Student: The target is a DUF4258 domain-containing protein from Planctomycetota, or possibly one domain of it.

Its sequence: MPFYRYQWTRESEVHLAENGVTPEDFEEVVGDPDWVQSSRTTGRPIAFGATTTGKYLACVYELLDEVTVLPITAYEPDEG

The starting nanobody: QVQLVESGGGLVQPGGSLRLSCAASGFTSKHITMGWFRQDPGKEREFVAALLWKYGITAYADSVKGRFTISRDNAKNTLYLQMNNPKPEDTAVYYCARKKGGGGQYDVESYAYWGQGTQVTVSS

Where is the site?

Tutor: It covers target strand residues D34 to Q37, F48, A50, T51 and Y56, with D32, P33, P77 and D78 in loops. Numbering runs sequentially along each chain, without an antibody scheme. All structures and binding effects here are computed, not measured.

Student: The starting design is our baseline. Its A59, in CDR2, rests against target W35. Does A59V make it a weaker binder?

Tutor: Yes, a weaker one is predicted, and no reliable pose emerges. Valine adds two methyl groups, perhaps more than the space beside the tryptophan allows.

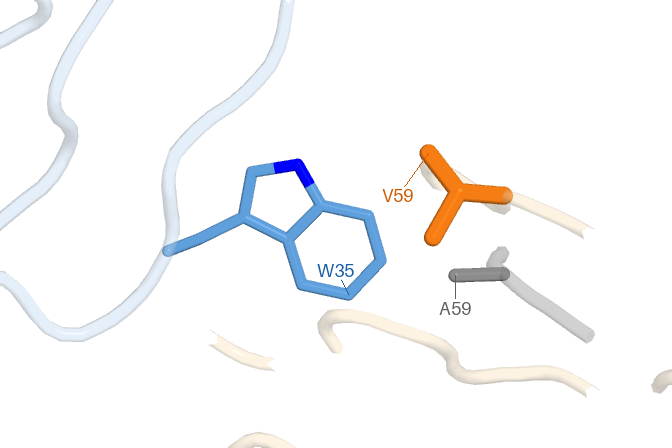
Binder A59V beside target W35, with the old side chain gray, the new one orange and the target blue. In every panel, a dashed line is a polar contact in that particular model; only those that persist from model to model count as bonds in the text.

Student: In CDR2, I57 lies against target W35 and F48, while T58 only grazes W35. Is I57L+T58S stronger or weaker?

Tutor: Neither; predicted binding is about equal, so the baseline stays. Both new residues keep the old contacts, as suits such conservative replacements. Binder G103 and G104 gain hydrogen bonds along target D32 and P33, while binder T33, K99 and G102 lose bonds, so the shifts may cancel.

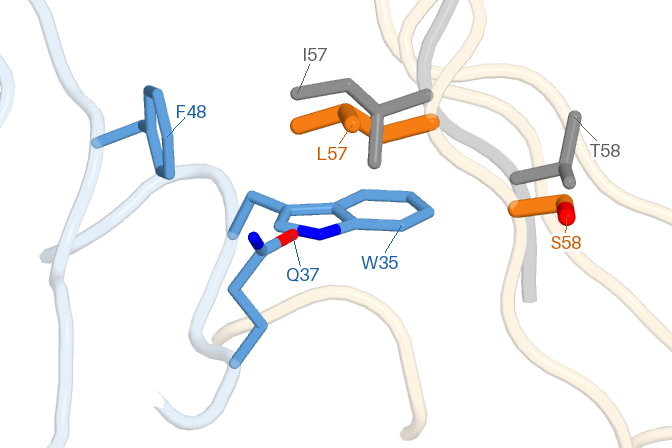
Binder I57L+T58S with target W35, Q37 and F48.

Student: L51 in CDR2 hardly reaches target W35. How does L51P look for binding?

Tutor: Poor; predicted binding deteriorates, and the binder's placement is uncertain. Proline removes a backbone NH and restricts the chain, which could distort the strand carrying the neighboring contact residues.

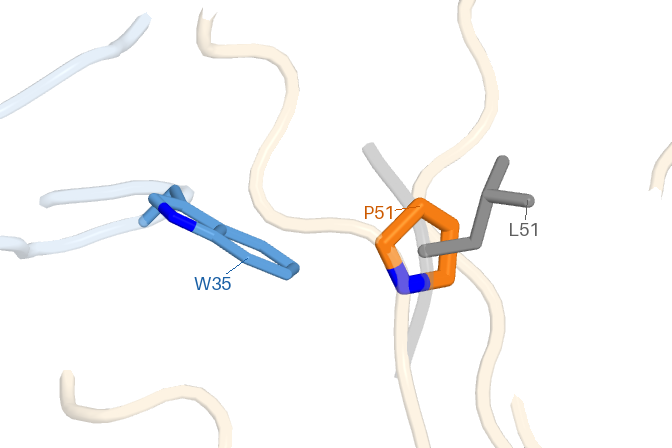
Binder L51P laid onto the baseline's pose, with target W35.

Student: T33 in CDR1 hydrogen-bonds to the side chain and backbone of target D34 and touches W35. Does T33Y weaken binding?

Tutor: Yes, in the prediction, which gives no dependable pose. A large aromatic ring probably doesn't fit where the compact threonine sits.

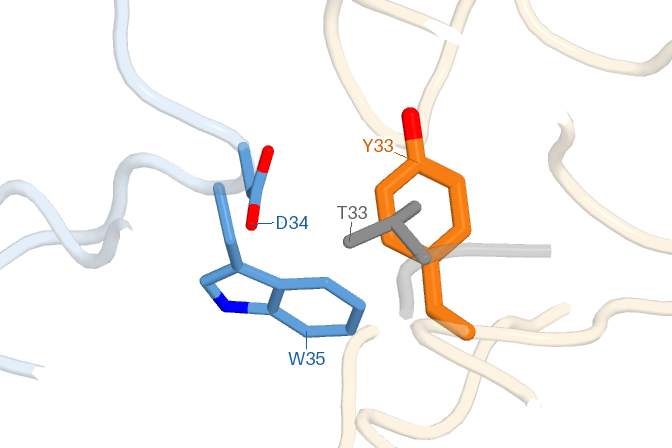
Binder T33Y with target D34 and W35.

Student: The binder's A50, in CDR2, contacts target W35, and G103 in CDR3 brushes target P33. Stronger or weaker with A50L+G103F?

Tutor: Weaker, as computed, with no trustworthy arrangement of the complex. Both replacements add bulk, so either could crowd the interface, but this design can't separate them.

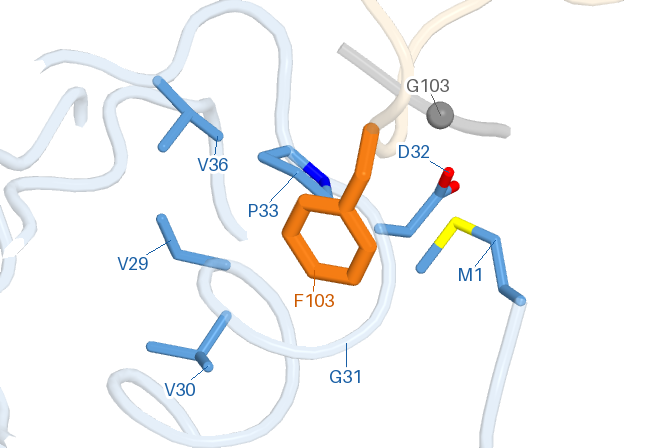
Binder G103F laid onto the baseline's pose, with target residues including D32, P33 and V36.

Student: Q105 in CDR3 leans on target W35 and hydrogen-bonds to the backbone of target V36. How does Q105L look?

Tutor: Poor; modelled binding falls, and the pose is unresolved. Leucine's side chain can cover a ring but cannot form a hydrogen bond, so losing that link is a plausible cost.

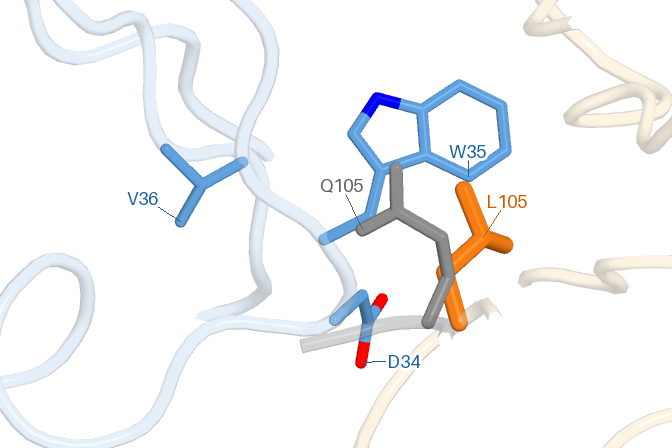
Binder Q105L with target D34, W35 and V36.

Student: L52 in CDR2 nestles against target W35 and F48. Might L52H make a weaker binder?

Tutor: Yes, it is predicted to. There is no firm pose to inspect, but the more polar histidine may suit those aromatic rings less well than leucine does.

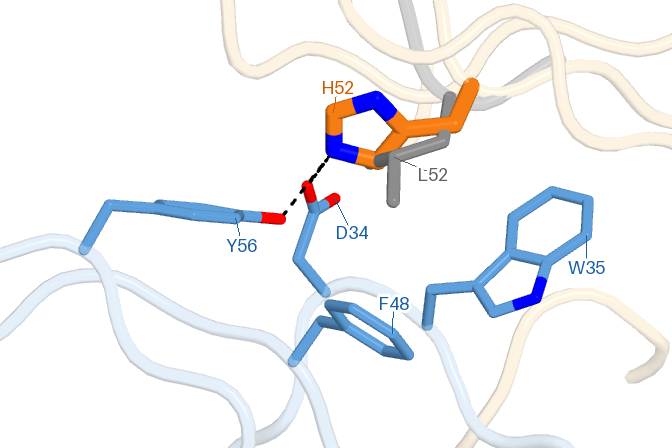
Binder L52H with target D34, W35, F48 and Y56.

Student: The backbone of I32 in CDR1 bonds to target D34, and Y55 in CDR2 lies against target Y56, P77, D78 and E79. Which word fits I32V+Y55W, stronger or weaker?

Tutor: Weaker, by prediction, and without a convincing pose. Tryptophan may be too large there, or valine may support CDR1 less well; neither is tried alone.

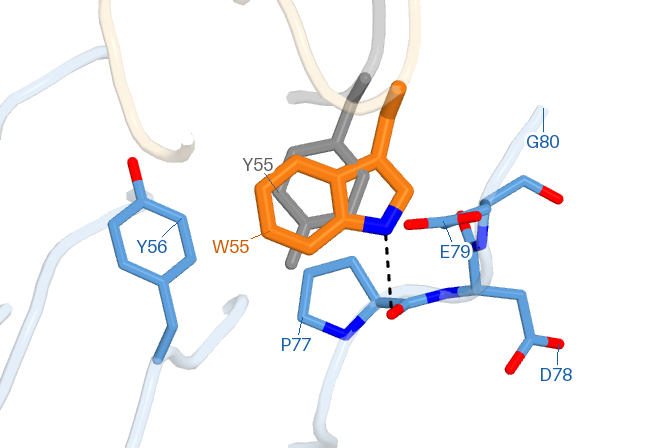
Binder Y55W with target Y56 and P77 to G80.

Student: Binder T33 bonds to target D34 and touches W35, while binder Y55 meets target Y56 and P77 to E79. How does T33V+Y55F look?

Tutor: Promising: predicted binding improves, and this becomes the baseline. Binder V33 sits against target D34 and W35 without threonine's hydrogen bonds, and F55 keeps the tyrosine's partners. Binder K99 and G102 lose their bonds to target P33 and D32. Each replacement removes a hydroxyl while roughly preserving shape, which may favor nonpolar packing, though neither can be credited separately.

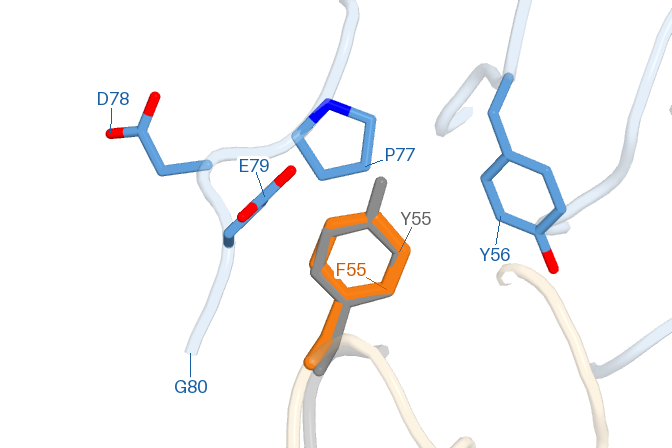
Binder Y55F with target Y56 and P77 to G80.

Student: G101 in CDR3 has no consistent contact with the target. Does G101R weaken this baseline's binding?

Tutor: Not weaker; predicted stronger, in fact, so it is carried forward. R101 hydrogen-bonds to the backbone of target A50. The binder's backbone also gains bonds, from G102 to target D34 and from G103 to target D32 and P33. Arginine's long reach probably supplies an anchor that settles the loop, and its positive charge may suit this acidic stretch.

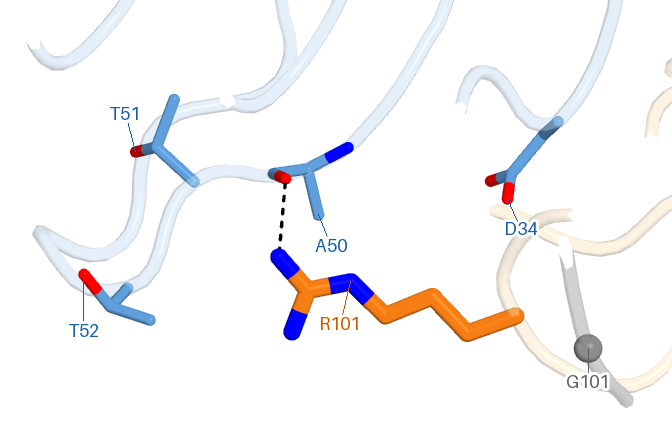
Binder G101R with target D34, A50, T51 and T52.

Student: Binder V33 now rests on target W35. Stronger or weaker with V33L?

Tutor: Far weaker, the prediction says. L33 still touches W35, and binder K99 gains a salt bridge with target D34, but binder G102, G103 and G104 lose backbone bonds to target D34 and P33. The longer side chain may push that edge away from CDR3. Together with T33Y, this suggests room for only a small residue.

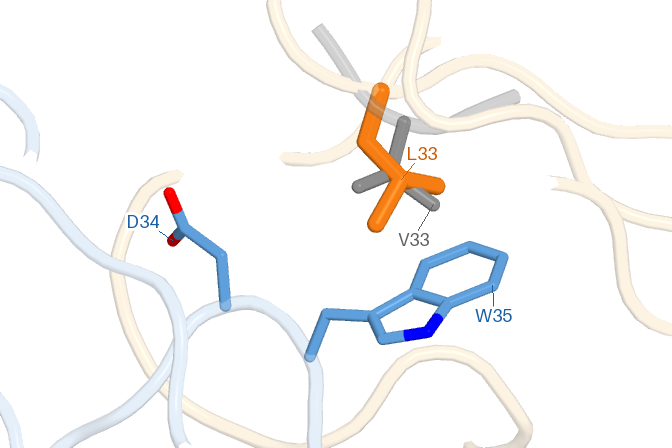
Binder V33L with target D34 and W35.

Student: Binder I57 still contacts target W35 and F48. How does I57L look by itself?

Tutor: Promising: computed binding improves, and the baseline takes it on. L57 has the same partners, while binder H31 gains a hydrogen bond to target D78. Binder K54 loses contact with target E79, and Q105 loses a backbone bond to target D34. Leucine's different branching may fit the rings better, though the contacts don't clearly explain the gain. The earlier tie had both T58S and a different baseline, and either could account for the contrast.

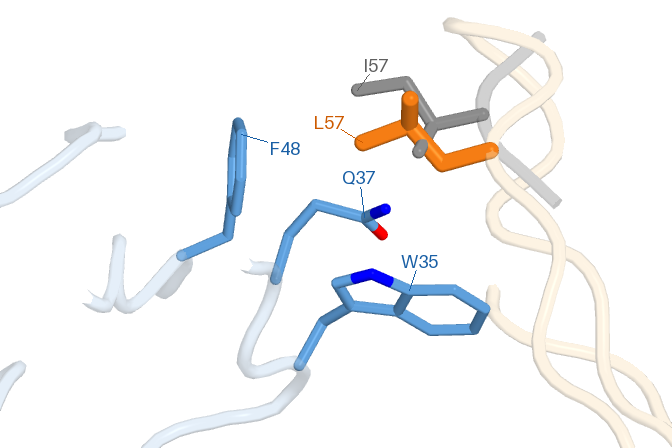
Binder I57L with target W35, Q37 and F48.

Student: Binder L52 touches target W35 and F48, and the backbone of binder G103 bonds to target D32 and P33. Is L52H+G103K a weaker binder?

Tutor: Yes, it is expected to be, so the baseline stands. H52 keeps W35 and hydrogen-bonds to target Y56, but loses F48. K103 keeps the glycine's bonds, and binder Q105 regains its backbone bond to target D34. Poorer aromatic contact would fit the earlier L52H result, although the lysine may contribute too.

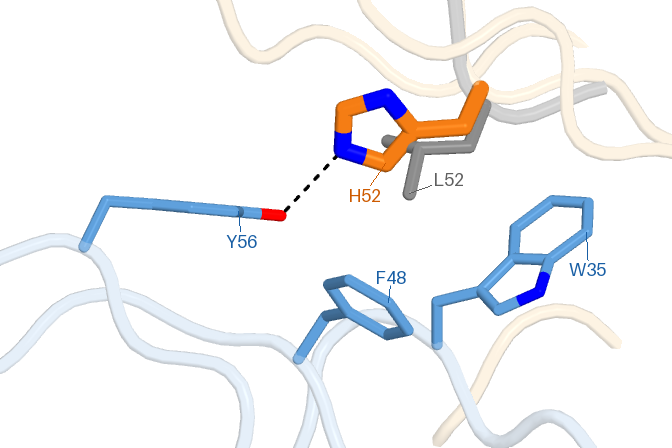
Binder L52H with target W35, F48 and Y56.

Student: K100 in CDR3 only skims target D34. Does K100E come out stronger or weaker?

Tutor: Weaker, as modelled. E100 makes no lasting target contact, binder K99 leaves target D34, and binder H31 loses its bond to target D78. Binder F55 trades target F48 for D78, while K54 gains a salt bridge to target E79. A negative charge near target D32 and D34 may be repelled even without direct contact.

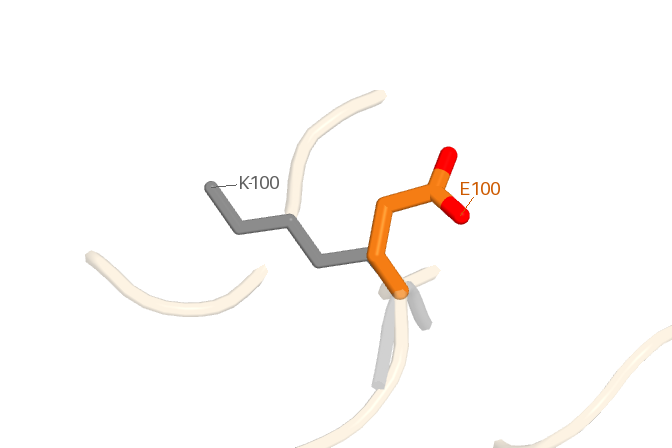
Binder K100E, with no target residue close enough to be drawn.

Student: Binder R101 lies against target A50 and bonds to its backbone. How does R101F look?

Tutor: Very poor; predicted binding deteriorates sharply. F101 still touches target A50 but cannot make the hydrogen bond. Binder H31 again loses its bond to target D78, F55 shifts from target F48 to D78, and K54 touches target E79. With both glycine and phenylalanine faring worse, arginine's hydrogen bond, its charge or both seem to matter.

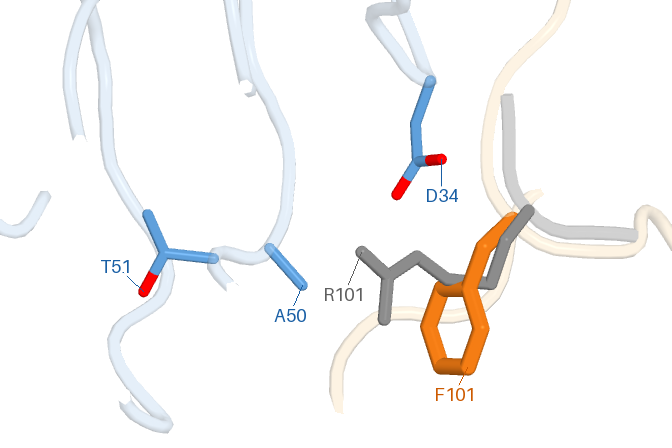
Binder R101F with target D34, A50 and T51.

Student: Binder G103 holds target D32 and P33 through its backbone. Does G103K alone weaken binding?

Tutor: Yes, weaker binding is predicted. K103 retains those bonds, so the contacts don't explain it. Glycine may simply adopt the loop's shape more easily. This also means the L52H+G103K result can't be pinned on histidine alone.

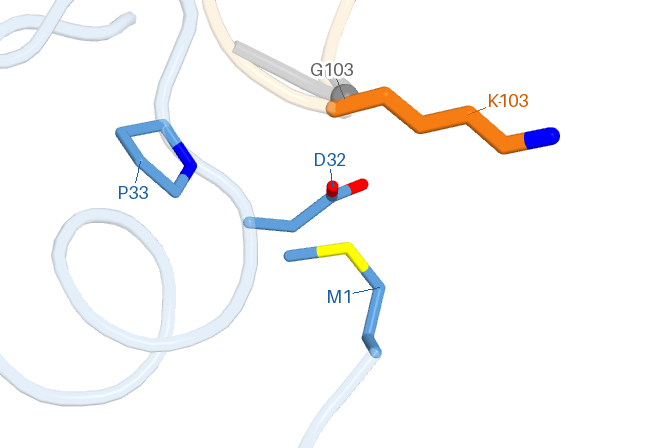
Binder G103K with target M1, D32 and P33.

Student: Which design is best overall?

Tutor: The one carrying T33V+Y55F+I57L+G101R, which is predicted to bind far better than the start and has a confidently modelled interface.

Its sequence: QVQLVESGGGLVQPGGSLRLSCAASGFTSKHIVMGWFRQDPGKEREFVAALLWKFGLTAYADSVKGRFTISRDNAKNTLYLQMNNPKPEDTAVYYCARKKRGGGQYDVESYAYWGQGTQVTVSS

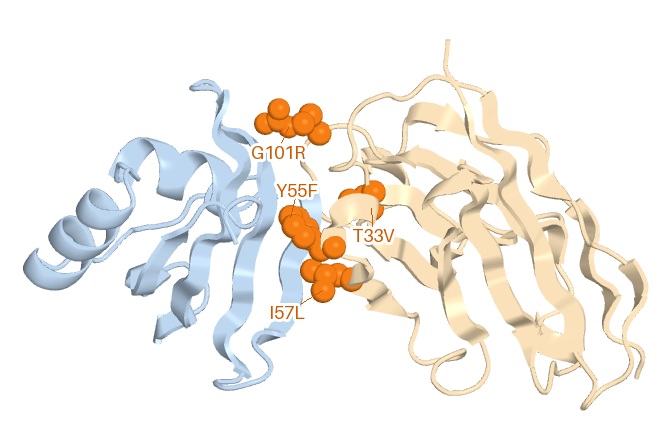
The whole final complex, with the target pale blue, the binder pale orange and the side chains that differ from the start as orange spheres.

Student: So what does this target want from a binder?

Tutor: The predictions favor a closely fitted, nonpolar cover for target W35 and F48. Binder V33, A50 and A59 place small side chains against W35, and leucines at 52 and 57 reach both rings. Binder F55 extends the patch to target Y56 and P77, while H31 touches target Y56 and bonds to D78. The support for V33 and F55 comes only as a pair.

They also favor a polar CDR3 along target D32 to V36. Binder glycines 102 to 104 bond through their backbones, K99 rests against target D34, and Q105 bonds to the backbone of target V36. Arginine at binder position 101 adds a link to the backbone of target A50.

On the binder, they argue against leucine or tyrosine at 33, valine at 59, proline at 51, histidine at 52, a negative charge at 100 and a large side chain at 103. They likewise disfavor trading the hydrogen-bonding side chain of R101 or Q105 for a nonpolar one.